Researcher: The target is an alpha/beta hydrolase from Acinetobacter: MIAHSIGSVIAYNYLIQHPELKIQALITLGSPLAFRVIQCHLQQPIQRPAALCGDWINFYSDADFLSAFPLNQKPFAFTPAIINKQITTDLAHPHLIEGYLRHPEFINNLLKLLKKSA

The starting design is a 92-residue minibinder: NDDDDDSEKVKVRFFVETGNGEFSYEKVVNVSAFASEEDLMVQGAEAADLFADMLLALDEDEEDAEYTVSLFFETKDGERLEKRRRVRRVAQ

Modelled complex:
């Protein structure tokens, strides 16, 4: 499951509401989940979704004001931890999904996950 | 990781005002990540607009949702520059 920006809020709530699912990985891109004003829109309590069987990998960009912080503090200090990866996106449009999708770190991690699910 | 790494750092503060309270976030960014300080201000204003739009979308069922998103920039000289974006649901 890959979720960008506001899509990460929707994806989180969906996984929490559907604990019977078996999702092999969650990749969040440009996610605003670190902002407390956004966290008010998450189903409480904020916890690692039971539906998520594998890793949660969070890609964030220093130039992207909407994804300014890693997801490694409360309420996202989970076990197993969210894997936070800082990247540099397109400086002209740092929040756009294209800068995340074409980044080598994203591509390499996606390929690893696809090999695991084959 | 070149001469561009010597660029000025700027403190950026998001300030979000909602019916449920006030929220603020602070981050130090390199101006070298942007073409100019003016471009930084443009990018900040666009980010504030996007953030406000996200908040409105998340409050889809709220009839009187209103958000003020302010971006404050503090330069090395302590000068504060402000960009403010107010959004309100109009379909109630």

How does it sit?

Modeller: Its first helix and first two strands cover a largely hydrophobic surface. Binder Val12, Phe14, Phe34, Leu40, Gln43 and Ala47 surround Phe65, on a target loop. Binder Phe23, Tyr25, Phe51 and Leu55 meet the target around Val37, while binder Met54 and Leu58 reach target Ile6. Binder Lys27 forms a salt bridge with target Asp62. Every structure and effect discussed here is a computational estimate, not a measurement.

Researcher: What does V12I/F34Y/F51V do?

Modeller: It is predicted to weaken binding, so the start remains the working design. Binder Phe51 touches target Phe35, Val37, Ile38 and Leu66, whereas valine reaches only Phe35, probably leaving a gap. Binder Tyr34 gains a hydrogen bond to the target backbone, but binder Tyr25 loses its own.

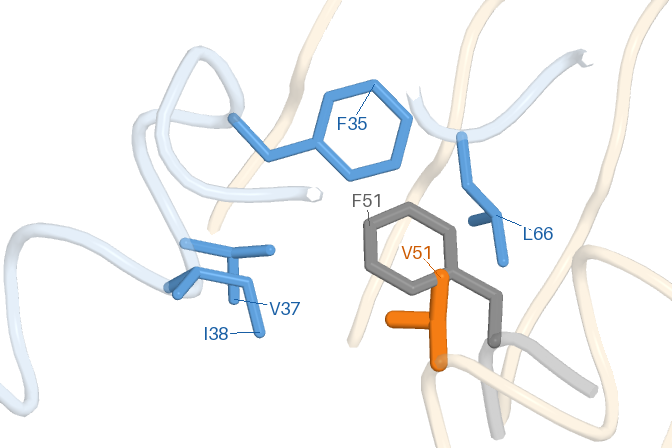
F51V beside target Phe35, Val37, Ile38 and Leu66, with the old side chain gray, the new one orange and target residues blue. Dashes in these pictures mark polar contacts in a single prediction; some don't hold up in repeat predictions, and the text doesn't count them.

Researcher: And F23Y/S32A/D39N?

Modeller: This is predicted to be beneficial and becomes the working design. Binder Tyr23 keeps target Arg36 and Val37 but loses Cys40. Binder Ala32 makes no lasting contact, and Asn39 only grazes target Leu91. These contacts don't explain the gain.

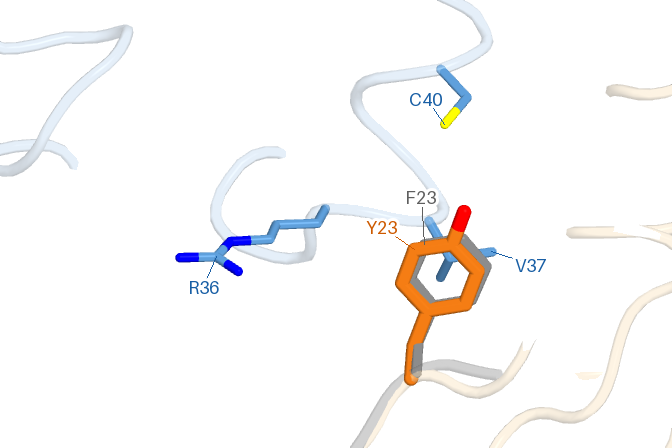
F23Y with target Arg36, Val37 and Cys40.

Researcher: What about Y25P/E26D/K27L?

Modeller: It is expected to reduce affinity. Binder position 25 trades target Phe35 for Phe69, and binder Tyr23 loses target Arg36 and Val37, although binder Leu27 adds target Phe65. Proline lacks a backbone hydrogen-bond donor and may distort the second strand.

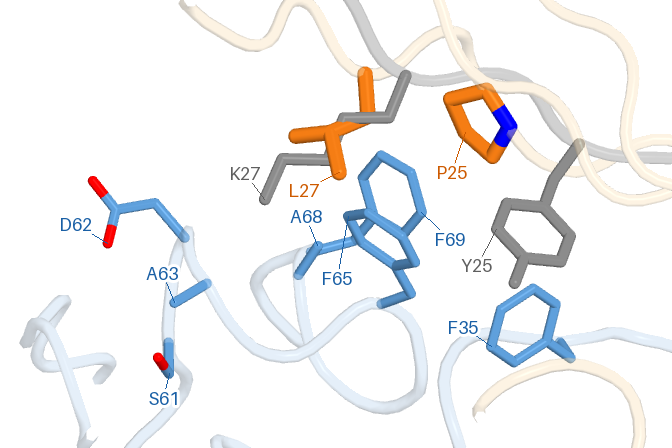
K27L and Y25P near target Phe35, Phe65, Ala68 and Phe69.

Researcher: How does V16P/Y25H/E46Q/D59N fare?

Modeller: It is predicted to be strongly deleterious. Yet contacts grow: binder His25 hydrogen-bonds to the backbone of target Arg36, and binder Asn59 to target His41. The cost may instead lie in the fold, with proline now in the first strand.

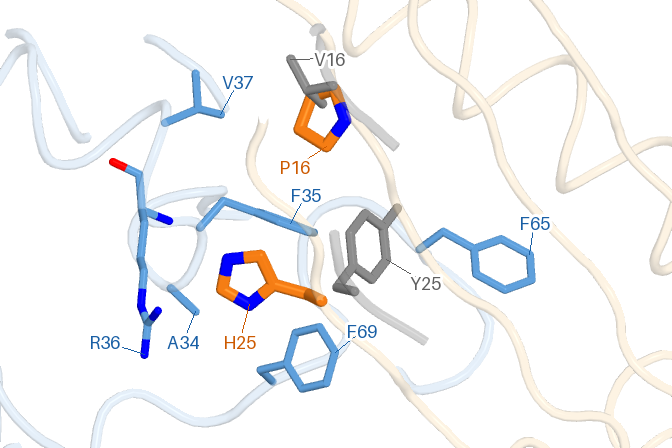
Y25H and V16P near target Phe35, Arg36, Val37 and Phe69.

Researcher: What happens with F51D/L58M?

Modeller: It is predicted to destabilize the complex greatly, and no reliable placement emerges. Aspartate would put a charge where binder Phe51 meets hydrophobic target side chains, a likelier cause than the conservative methionine.

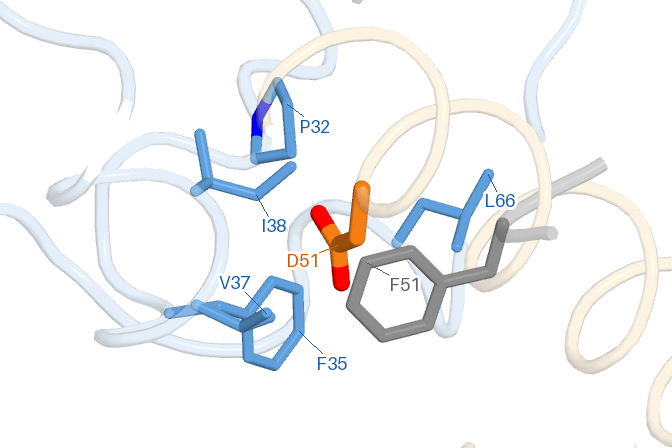
F51D laid onto the earlier design's pose, with target Phe35, Val37, Ile38 and Leu66.

Researcher: And M54W/L55K, on the same helix?

Modeller: Binding is predicted to weaken sharply, with the binder's position uncertain. In the working design, Met54 rests against target Ile6, Pro32 and Leu66, and binder Leu55 against target Val37 and Ile38. Tryptophan may be too bulky there, and lysine too polar.

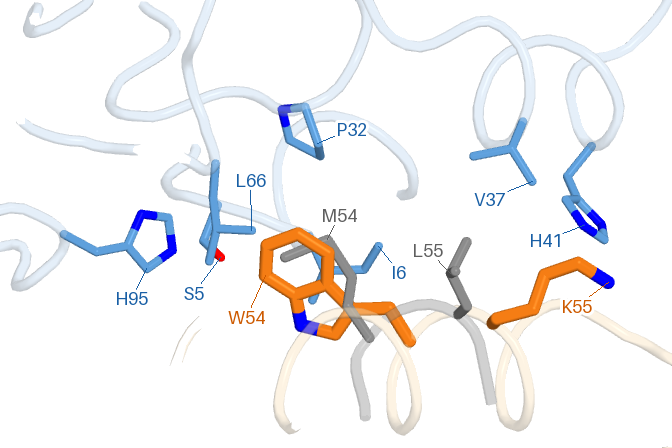
M54W and L55K with target Ile6, Pro32, Val37 and Leu66.

Researcher: What of Y25D/K27R/E46D/L55R?

Modeller: This variant is expected to reduce affinity greatly, and its contacts cannot be assigned. Charges replace binder Tyr25, beside target Phe35, and binder Leu55, beside target Val37 and Ile38. Burying them without partners would plausibly be costly.

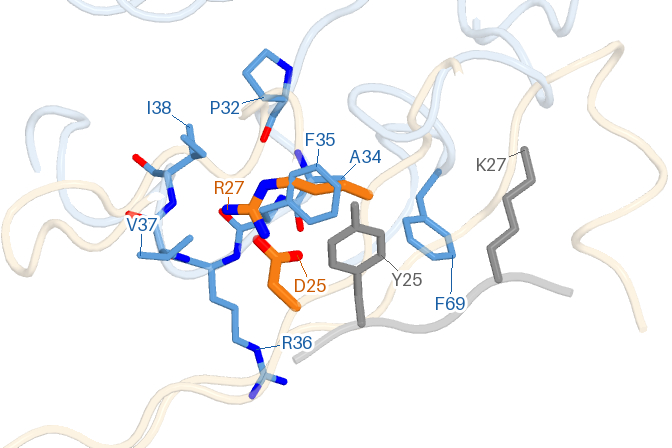
Y25D and K27R laid onto the earlier design's pose, near target Phe35, Val37 and Phe69.

Researcher: How about Y25F/E46I/F51L/L58K?

Modeller: It is predicted to be strongly deleterious. Binder Lys58 loses leucine's contact with target Ile6, and binder Leu51 loses target Val37 and Leu66. Thinner hydrophobic packing along the helix may be responsible, though no change is isolated.

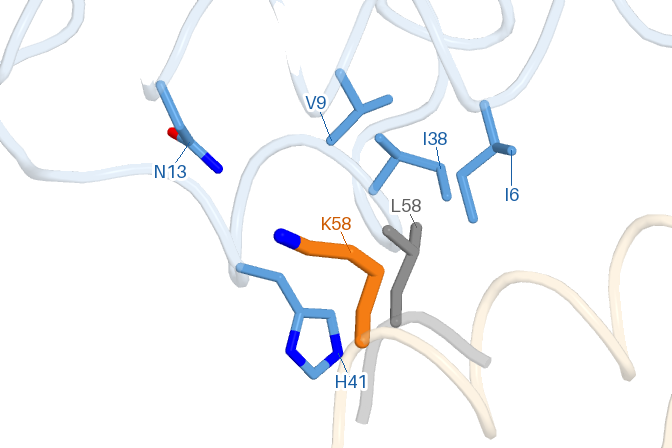
L58K with target Ile6, Val9 and His41.

Researcher: And L40R/G44A/E46A/A47P?

Modeller: This is predicted to destabilize the complex severely, leaving no trustworthy arrangement. Binder Leu40 and Ala47 normally flank target Phe65. Arginine would bring charge to that ring, and proline probably disrupts the helix.

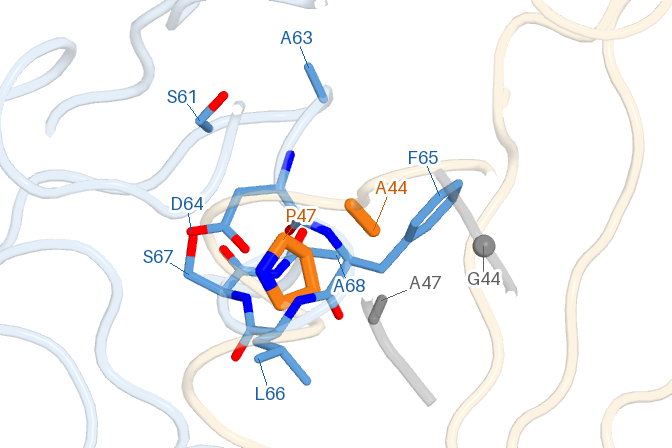
A47P and G44A laid onto the earlier design's pose, near target Phe65 and Leu66.

Researcher: What does F14Y/S24E do?

Modeller: It is predicted to strengthen binding, and both changes are carried forward. Binder Tyr14, on the first strand, keeps target Phe65, hydrogen-bonds to its backbone and adds target Phe35. Binder Glu24 makes no persistent contact, so the new hydroxyl is the likelier contributor, though the two changes aren't separated.

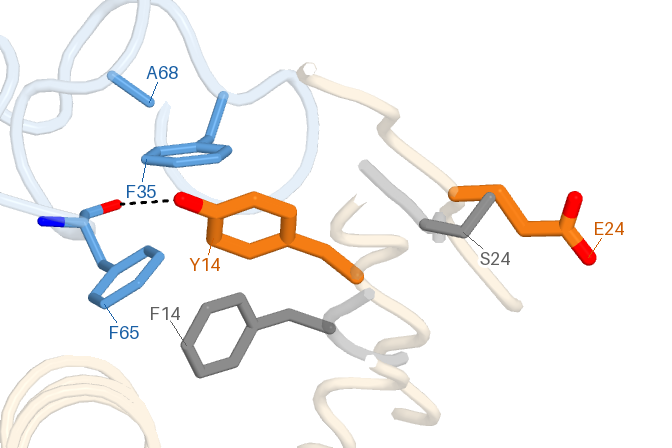
F14Y and S24E with target Phe35, Phe65 and Ala68.

Researcher: What about D4E/F15S/Y25K?

Modeller: It is predicted to weaken binding greatly. Binder Lys25 keeps target Phe35 and Phe69 but lacks tyrosine's hydrogen bonds to the backbone of target Arg36 and Val37. Binder positions 4 and 15 make no regular target contact, though losing Phe15 could undermine the binder's sheet.

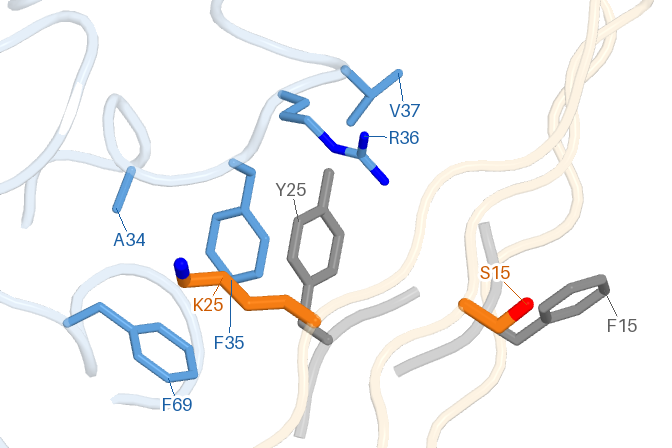
Y25K and F15S with target Phe35, Arg36, Val37 and Phe69.

Researcher: How does K27M/L40F/Q43P/A57V fare?

Modeller: It is expected to reduce affinity sharply. Binder Met27 lacks lysine's hydrogen bond to the backbone of target Ala68. Binder positions 40 and 43 both leave target Phe65, and position 43 also loses target Pro94 and a hydrogen bond to the backbone of target Ala92. Proline may bend the helix, and new contacts, including binder Val57 with target Ile6, apparently don't compensate.

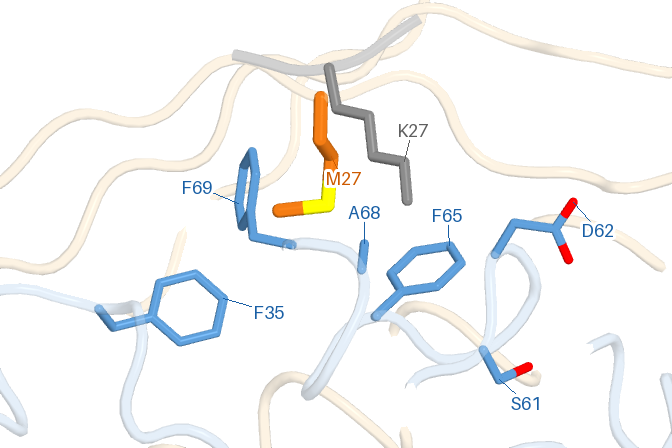
K27M with target Phe35, Asp62, Ala68 and Phe69.

Researcher: And Y25K/L40M/G44A/D59S?

Modeller: This is predicted to stabilize the complex and becomes the working design. Binder Lys25 again gives up tyrosine's hydrogen bonds, while lying along target Ala34, Phe35 and Phe69. Binder Met40 keeps target Phe65, and binder Ala44 meets that ring more fully than glycine, perhaps tightening its pocket. Y25K and G44A both appear in rejected variants too, so the accompanying changes seem to matter.

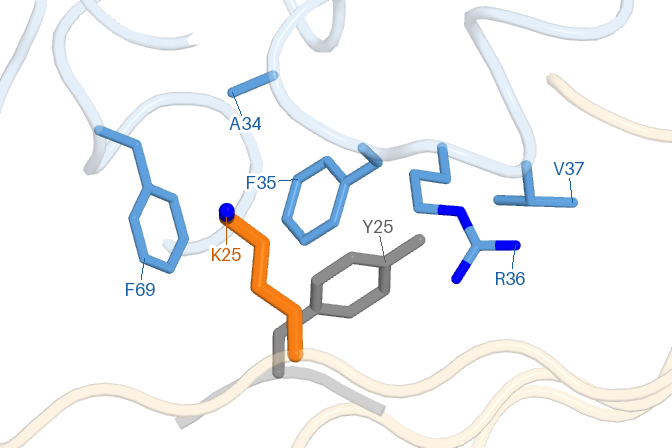
Y25K with target Ala34, Phe35, Arg36, Val37 and Phe69.

Researcher: What happens with V12T/A33I/F34I/A35I?

Modeller: It is predicted to be highly deleterious, with no dependable placement. Binder Val12 and Phe34 ordinarily help enclose target Phe65. A polar threonine and three consecutive branched side chains in the loop could disturb that enclosure.

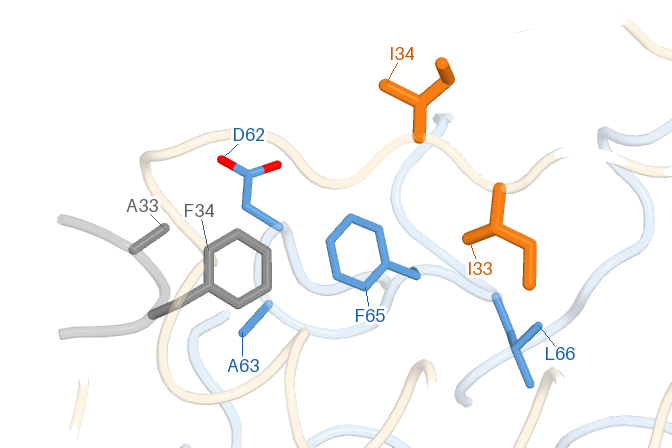
F34I and A33I laid onto the earlier design's pose, near target Asp62, Ala63 and Phe65.

Researcher: What about Y14F/A35E?

Modeller: Binding is predicted to weaken greatly. Binder Phe14 still touches target Phe35, Phe65 and Phe69, but loses the hydrogen bond to the Phe65 backbone, again suggesting that the hydroxyl matters. However, binder Glu35 brings charge near target Leu91, and binder Asn39 loses its hydrogen bond to that residue's backbone, so either change could contribute.

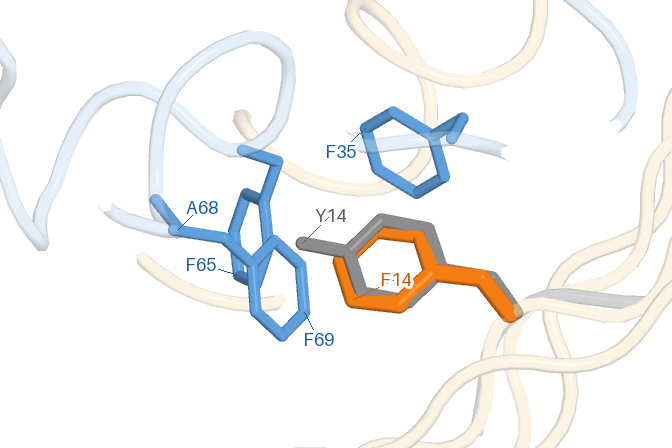
Y14F with target Phe35, Phe65, Ala68 and Phe69.

Researcher: And F51L/E60S/F73L/R80K?

Modeller: It is expected to enhance affinity, and all four changes are kept. Binder Leu51 retains target Ile38 and Leu66 but loses Phe35 and Val37. Binder Leu73, on the third strand, only brushes target Phe65, where phenylalanine sits closer, and binder positions 60 and 80 make no lasting contact. The contacts don't account for the gain, but F51L is evidently tolerated in this combination.

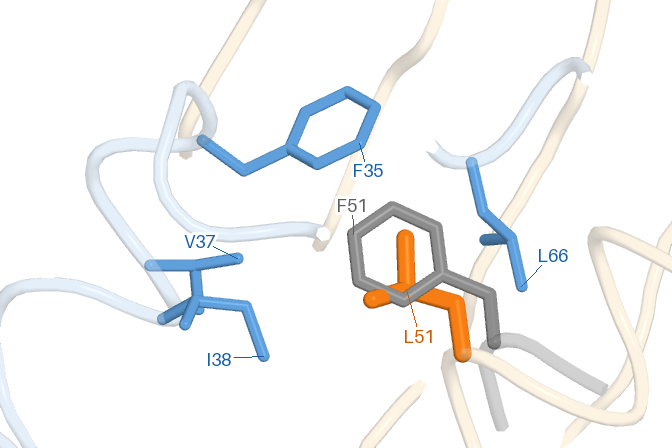
F51L with target Phe35, Val37, Ile38 and Leu66.

Researcher: Which design is best overall?

Modeller: That last variant, predicted to be far better than the start, with a confidently modelled interface: NDDDDDSEKVKVRYFVETGNGEYEKEKVVNVAAFASEENMMVQAAEAADLLADMLLALSSDEEDAEYTVSLFLETKDGEKLEKRRRVRRVAQ

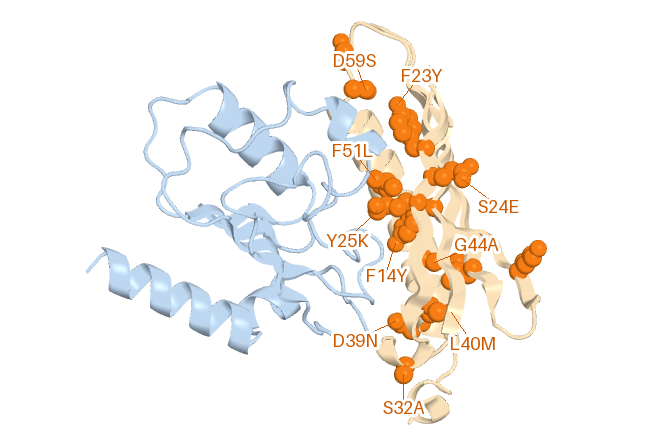
The final complex, with the target pale blue, the binder pale orange and side chains that differ from the start as orange spheres.

Researcher: What does this target want from a binder?

Modeller: The predictions favor a snug, mostly hydrophobic pocket around target Phe65, built from binder Val12, Tyr14, Phe34 and Met40, with small alanines at 44 and 47. They also favor medium-sized nonpolar side chains at binder positions 50, 51, 54, 55 and 58, covering target Ile6, Val37, Ile38 and Leu66.

Polar groups suit sites with partners: binder Tyr14, Asn39 and Gln43 hydrogen-bond to the target backbone, and binder Lys27 pairs with target Asp62. Binder position 23 keeps an aromatic ring against target Arg36 and Val37, while binder position 25 accommodates tyrosine or lysine along target Phe35 and Phe69.

The predictions disfavor variants with proline in the binder's contacting strands or helix, charge at its positions 40, 51, 55 or 58, or loss of its Tyr14 hydroxyl. Because every variant combines changes, each single-position preference remains an inference.